The target is a lipocalin-like domain-containing protein from Flavihumibacter. The site spans several of its strands and nearby loops, mixing aromatic, polar and charged side chains.

Target sequence: MNIKRNLLTAAILISVKLASAQDCKLHRTTDDFSGKPKVTTGFIEFDNAQLTIDATGREIDYFFVIRNRAANCIGDQSEALFQFAGVKTKIELRNTGGDNCNGFFHILMKGGQYTPAAVQKLSKMKVASITFTDRYGKKTIVELSPEQQDILLKASDCIAKEAKTLER

Starting design, a 63-residue minibinder: MEEFNRARARVYVENSDGDSDYRYYEVTVLGEPTEENVLAEVAKYLGRLGLTILEFEVISVLN

Backbone model:
Amino acid sequence: MNIKRNLLTAAILISVKLASAQDCKLHRTTDDFSGKPKVTTGFIEFDNAQLTIDATGREIDYFFVIRNRAANCIGDQSEALFQFAGVKTKIELRNTGGDNCNGFFHILMKGGQYTPAAVQKLSKMKVASITFTDRYGKKTIVELSPEQQDILLKASDCIAKEAKTLER
Amino acid sequence: MEEFNRARARVYVENSDGDSDYRYYEVTVLGEPTEENVLAEVAKYLGRLGLTILEFEVISVLN
């Protein structure tokens, strides 16, 4: 009599576990910098930029490689404007990395007990475009296809969840 | 692109005082360790230190 209920309970638990594991394509390694466990999305491709999202300890780094026909010179005043699909909401984040003319743009965000506010928005709303302004005011617009918007949304959500499991 | 690979790079860096030096790094890359991918991983590290990359070369692939 209890066999049916036990099998149903076990099936539900197995299904939830498998779905959660299969939805996030994160890769685990050791961070070369800190020696601590790290999870990464690997490179996510856009038409004119690459992105990795890495989590190590309490830190989440959105790292962009901006590609255009002219070199992008990124400095500490350089900004990335994220525009969300279907709404007027925007977020603007500054480069936290060093000066370079290689198009490298870091958004290193430190969480504590809580996911950083920008990561919370990125994990809940689709990004339609990202506009990078370099240190000379030159703009590079990265437009996301509907598929790319879904990929970035899922990647952000996955990183935010997995970051909570990492050692400090 | 799905496997981690290791590479060794030589990097010519400049600090905020304008001093420059060669440094060597071993980094882990997800996928093929092309110069672009290795440079990106090195830049993640050096960007946190406030160092500017002036020159870059992958000198060996370790796997």

All structures and outcomes here are computed rather than measured.

## Mutant 1

Problem: Binder F4, on the first strand, rests against target H27, R28, T29 and T40. Verdict on F4L?

Solution: Predicted to be detrimental. Leucine only grazes target T29, probably lacking the ring's breadth.

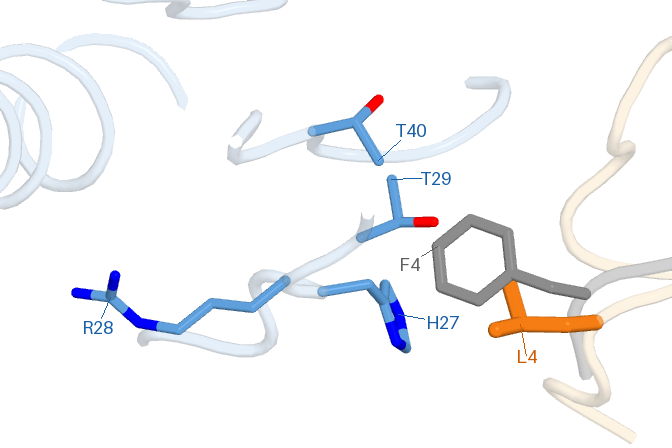
F4L beside target H27, R28, T29 and T40, with the old side chain gray, the new one orange and target residues blue. The close-ups each come from a single predicted structure, whose polar contacts are dashed; the text goes by what most predictions agree on, which may be fewer bonds.

## Mutant 2

Problem: Does F4Q, putting a polar side chain on that same patch, make a better or a worse binder?

Solution: A worse one, as modelled. Glutamine merely brushes target R28 and T29, again suggesting that the patch suits a broad ring.

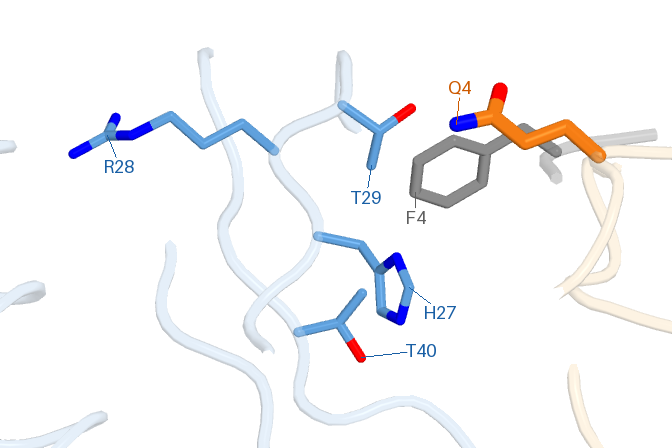
F4Q beside target H27, R28, T29 and T40.

## Mutant 3

Problem: E36, on the binder's helix, forms a salt bridge with target R67. Does E36I cost any binding?

Solution: No, predicted binding improves, and the change is kept. Isoleucine has no steady partner, and the helix loses contacts with target F43 and G98, so the contacts do not explain the gain.

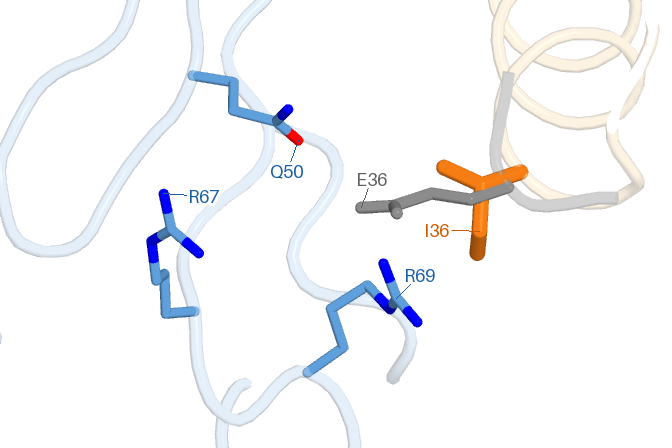
E36I near target Q50, R67 and R69.

## Mutant 4

Problem: M1, at the binder's tip, has no lasting target contact. What does M1Q do to the interaction?

Solution: It loosens the predicted interaction relative to the best design so far. Glutamine finds no partner either, leaving the cause unclear.

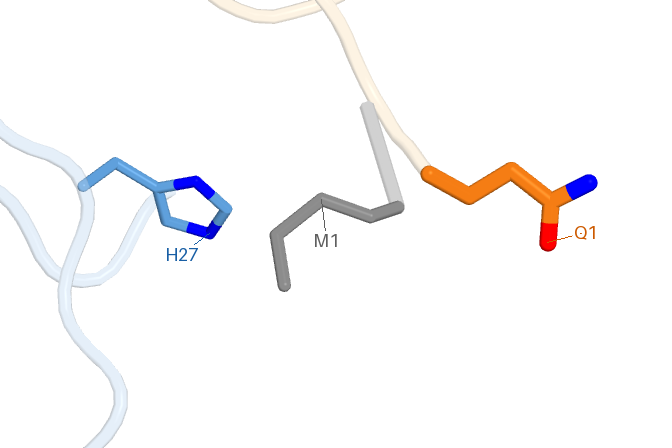
M1Q near target H27.

## Mutant 5

Problem: On the binder's helix, I36 has no steady partner and A40 touches target F63, while binder loop residue G50 skims target G98. How does binding fare with I36E/A40L/G50K?

Solution: Predicted binding improves, and all three carry forward, undoing E36I. Glutamate now pairs with target R69, and leucine covers target F43, V65 and F104. Lysine forms a salt bridge with target D76 and a hydrogen bond to the target backbone at T96. Both hydrophobic packing and charge pairing may help, but their shares cannot be separated.

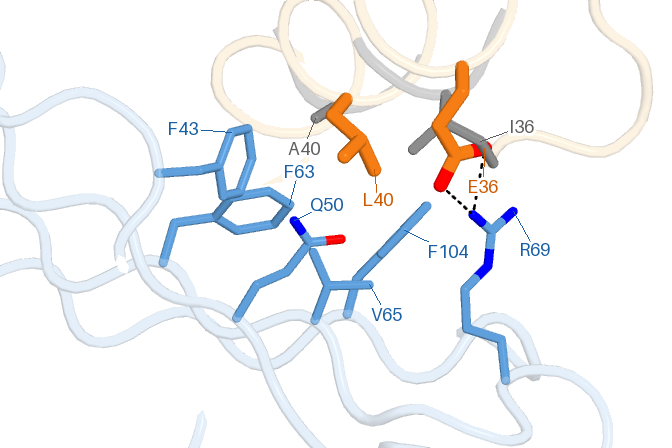
I36E/A40L near target F43, F63, V65, R69 and F104.

## Mutant 6

Problem: Binder helix residue A43 lies against target F104. Is binding tighter, looser or the same with A43G?

Solution: Looser, by prediction. Glycine's backbone hydrogen-bonds to target H106, but losing the methyl group probably weakens both packing and the helix.

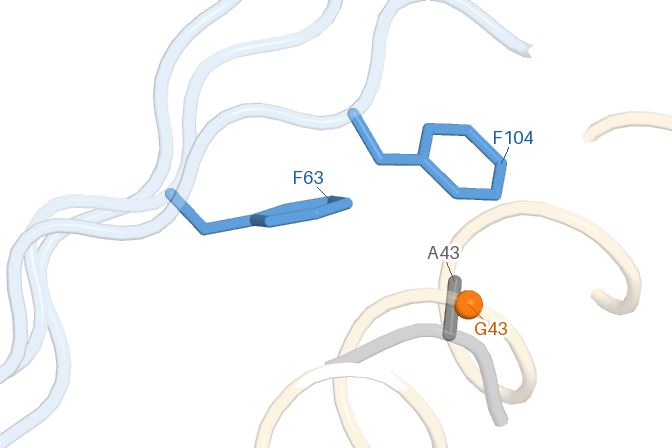
A43G beside target F63 and F104.

## Mutant 7

Problem: Y25 and L30, on the binder's second strand, touch target F33 and H27 respectively. Binder helix residue G47 grazes target T96, G97, G98 and H106. Verdict on Y25W/L30Q/G47H?

Solution: Predicted to be strongly detrimental. Tryptophan stays on target F33, glutamine hydrogen-bonds to target H27, and histidine meets target G98, N100 and F104. However, binder F4 loses target R28 and T29, and binder V27 leaves target F33. Added bulk may shift the binder, though no single change can be blamed.

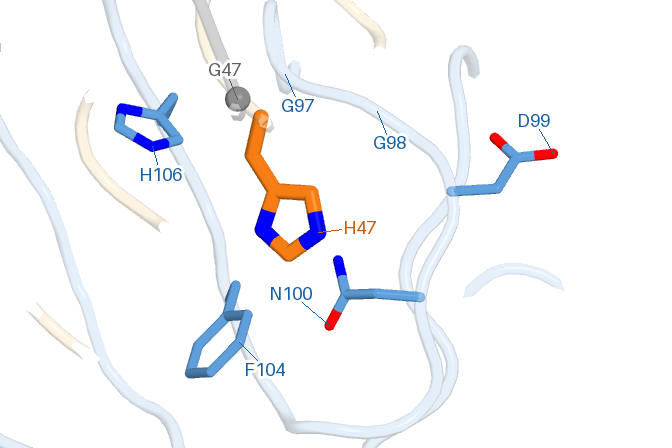
G47H near target G98, N100, F104 and H106.

## Mutant 8

Problem: Binder L30 touches target H27, binder L40 covers the hydrophobic patch around target F43, and binder K50 holds target D76 and T96. Does L30N/L40T/K50N make a better or a worse binder?

Solution: A far worse one, in the prediction. Binder N30 loses contact, threonine reaches only target F43 and F63, and binder N50 just skims the target's T96–G98 loop. Binder F4 also loses most of its packing. The smaller polar side chains probably sacrifice hydrophobic coverage along with the salt bridge.

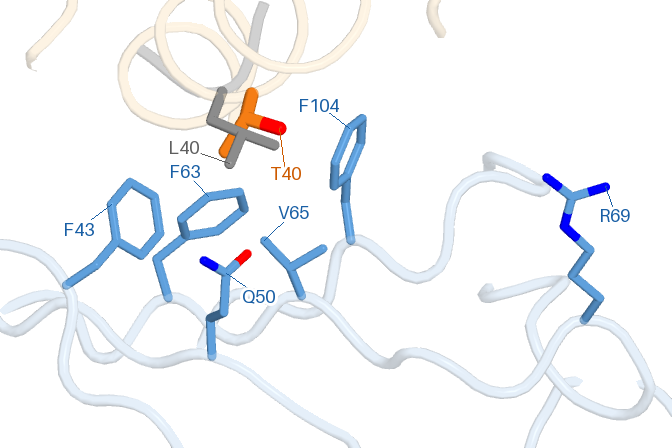
L40T near target F43, F63, V65 and F104.

## Mutant 9

Problem: A helical turn from binder L40 and its hydrophobic patch, binder K44 hydrogen-bonds to target T52, pairs with target D54 and lies on target F63. Does L40M/K44R cost any binding?

Solution: Yes, much predicted binding is lost. Methionine trades target F104 for Q50, while arginine keeps lysine's partners and adds target H106. Lost aromatic contact or arginine's bulk may matter, but the contacts hardly explain so large a drop.

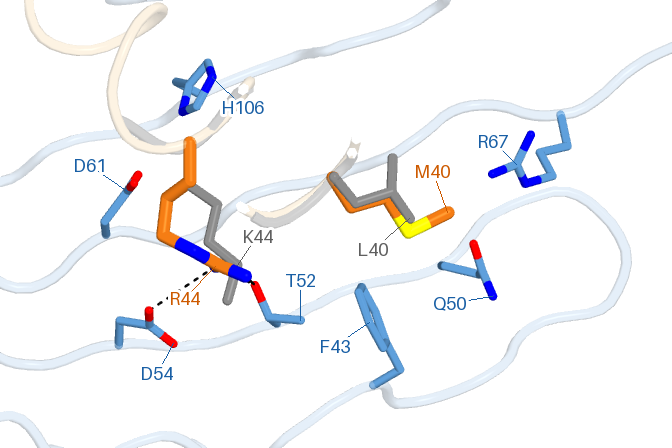
L40M/K44R near target F43, Q50, T52, D54 and H106.

## Mutant 10

Problem: Binder loop residue E2 brushes target H27. On the binder's strands, R6 forms a salt bridge with target D32, which binder E26 grazes. What does E2L/R6T/E26Q do to the interaction?

Solution: Nothing notable; the predicted interaction holds, and the changes are not kept. Leucine and threonine have no steady partners, and glutamine still grazes target D32, so this salt bridge seems dispensable.

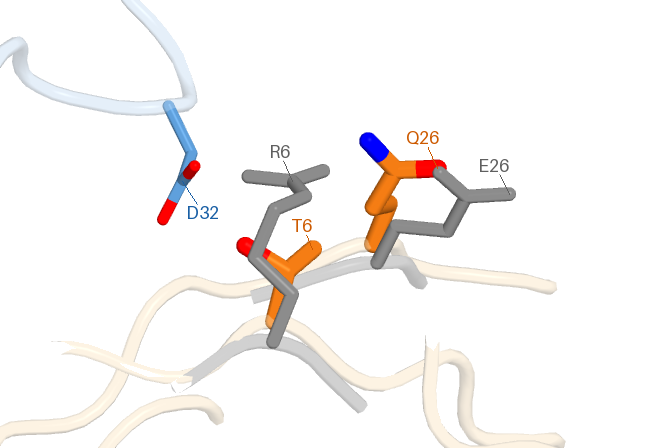
R6T/E26Q beside target D32.

## Mutant 11

Problem: Binder E14, on the first strand, has no steady partner, while binder L40 meets target F43, V65 and F104. How does binding fare with E14M/L40Y?

Solution: Predicted binding improves, making this the best design so far. Tyrosine keeps leucine's partners and adds target F63, while methionine makes no lasting contact. A ring nestling among the target's phenylalanines is a plausible reason, though neither change is tested alone.

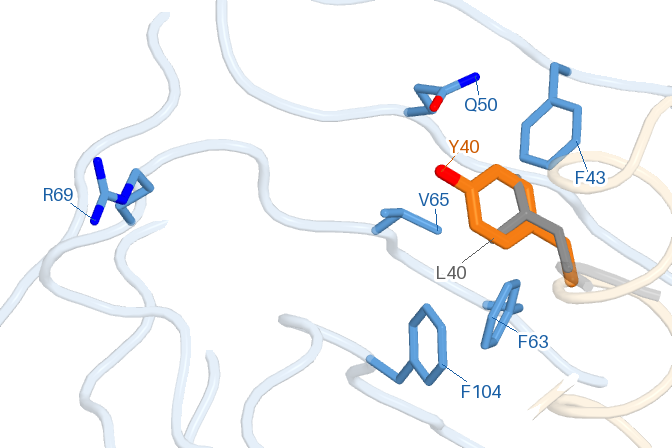
L40Y among target F43, F63, V65 and F104.

## Mutant 12

Problem: Binder strand residue T28 hydrogen-bonds to target D32 through backbone and side chain. On the binder's helix, L49 has no steady partner and A43 now touches target F63 and F104. Is binding tighter, looser or the same with T28S/A43G/L49V?

Solution: Looser, as computed. Serine keeps only the backbone bond, glycine's backbone bonds to target H106, and valine stays unengaged. Lost hydrogen bonding and lost packing could both contribute.

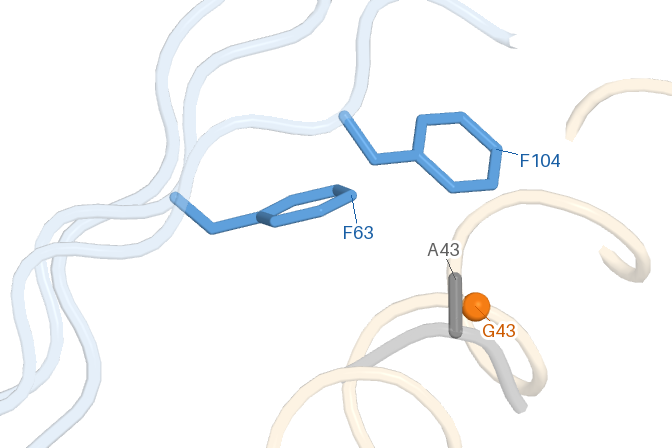
A43G beside target F63 and F104.

## Mutant 13

Problem: Binder A43 sets its methyl group against target F63 and F104. Verdict on A43G alone?

Solution: Predicted to be detrimental again. The backbone bond to target H106 appears, but binder Y40 leaves target F63 and binder K44 fits less closely against target D54. Alanine seems to help seat its neighbours.

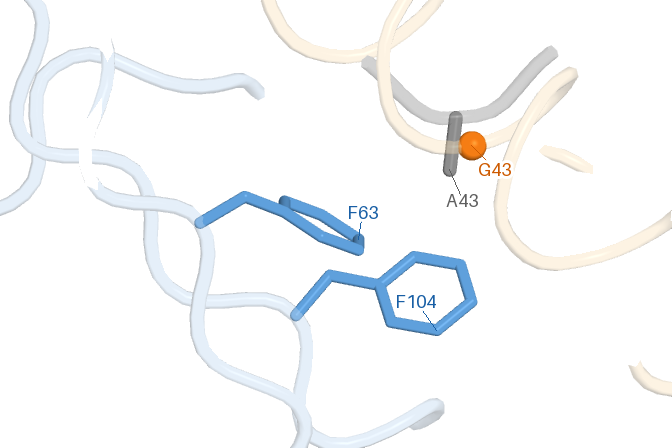
A43G next to target F63 and F104.

## Mutant 14

Problem: Binder strand residue V27 touches target F33, binder K44 pairs with target D54, and binder G47 skims the loop around target G97. Does V27H/K44E/G47H make a better or a worse binder?

Solution: A far worse one by prediction, with no reliable placement on the target from which to read contacts. Glutamate may repel target D54 and the histidines may fit poorly, but this is conjecture.

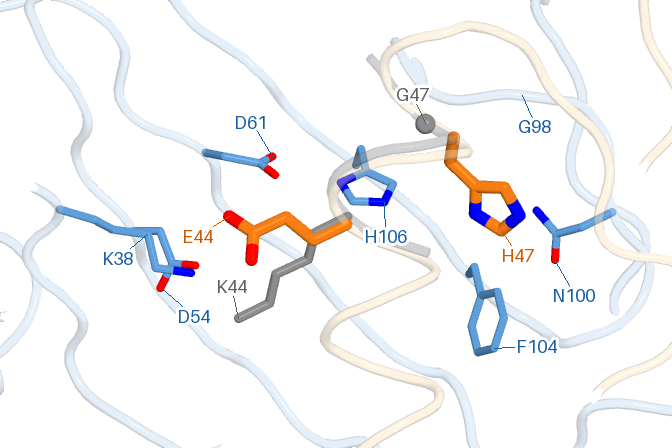
K44E/G47H with target K38, D54, D61, G98 and H106.

## Mutant 15

Problem: Binder loop residue P33 makes no steady target contact. Does P33A cost any binding?

Solution: No cost; predicted binding holds, probably because alanine also sits away from the target. Proline stays.

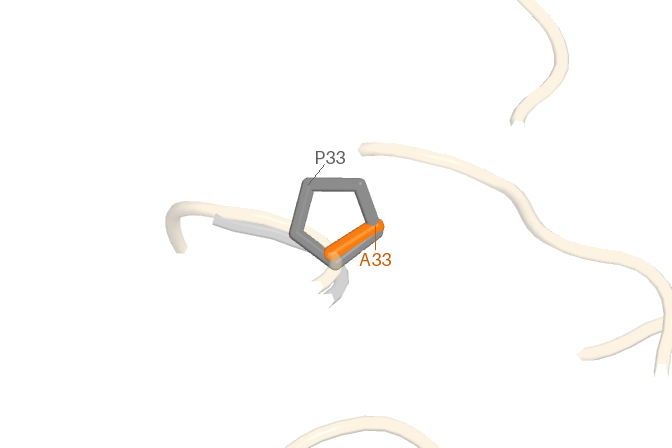
P33A, with no target residue close enough to show.

## Mutant 16

Problem: D17, in another binder loop, also lacks a target partner. What does D17E do to the interaction?

Solution: Nothing notable is predicted, and aspartate stays. Glutamate keeps the charge and remains out of contact, which likely explains the tolerance.

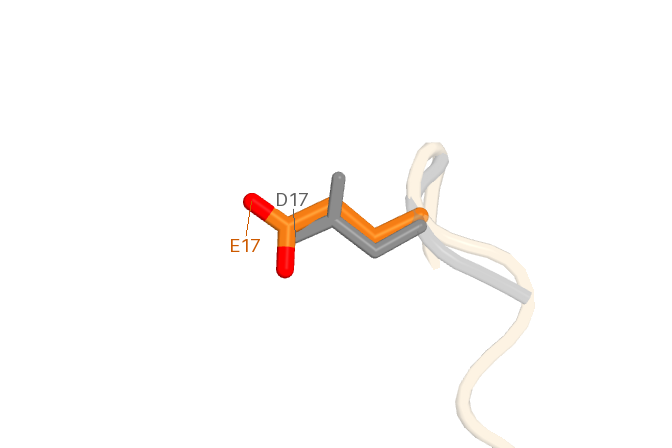
D17E, with no target residue close enough to show.

## Mutant 17

Problem: Binder helix residue L39 touches target F104, and binder Y40 spans target F43, F63, V65 and F104. How does binding fare with L39F/Y40L?

Solution: Predicted binding is impaired. Phenylalanine still reaches only target F104, leucine gives up target F63 and V65, and binder A43 and K44 lose some packing. A ring at binder position 39 apparently cannot replace one at 40.

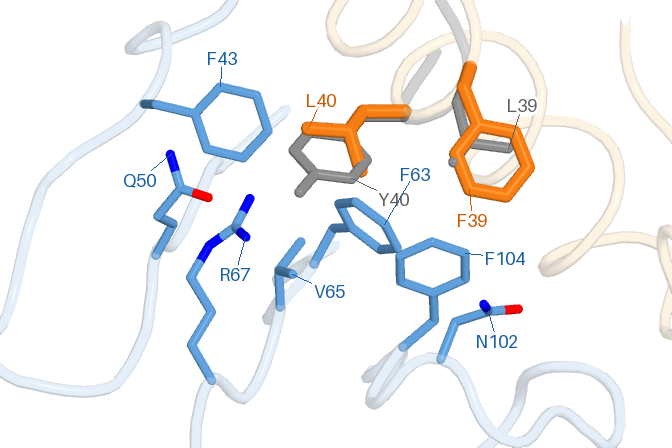
L39F/Y40L near target F43, F63, V65 and F104.

## What the target wants

The best design overall is mutant 11, which differs from the start by E14M/A40Y/G50K and is predicted to bind far better.

Final sequence: MEEFNRARARVYVMNSDGDSDYRYYEVTVLGEPTEENVLYEVAKYLGRLKLTILEFEVISVLN

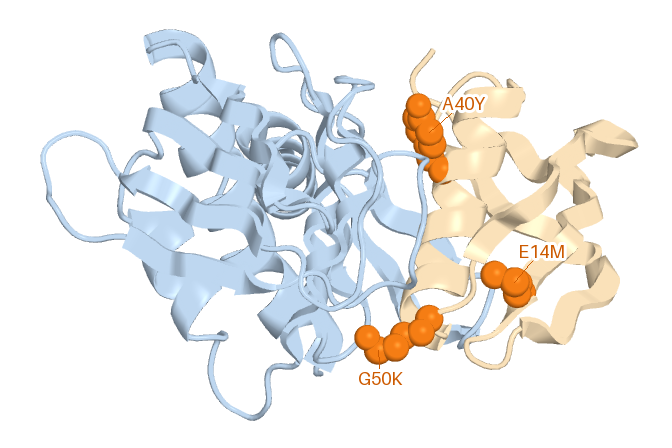
The final complex, with the target pale blue, the binder pale orange and side chains that differ from the start as orange spheres.

The predictions favor a binder helix that covers target F43, F63, V65 and F104, with tyrosine at binder position 40 flanked by L39 and a small A43. They also favor lysines at binder positions 44 and 50, facing target D54 and D76. Binder R48 pairs with target E59, though it is never varied.

On the binder's strands, they favor aromatic F4 against the patch around target H27. The best design also keeps binder T28 bonded to target D32, binder L30 on target H27, and hydrophobic side chains around target F33.

The predictions argue against leucine or glutamine at binder position 4, glycine at 43 and, for unclear reasons, glutamine at 1. Histidine at 47, threonine or methionine at 40, and replacements for either lysine are suspect too, although they appear only alongside other changes. Binder positions 2, 6, 17, 26 and 33 appear to tolerate the changes tried.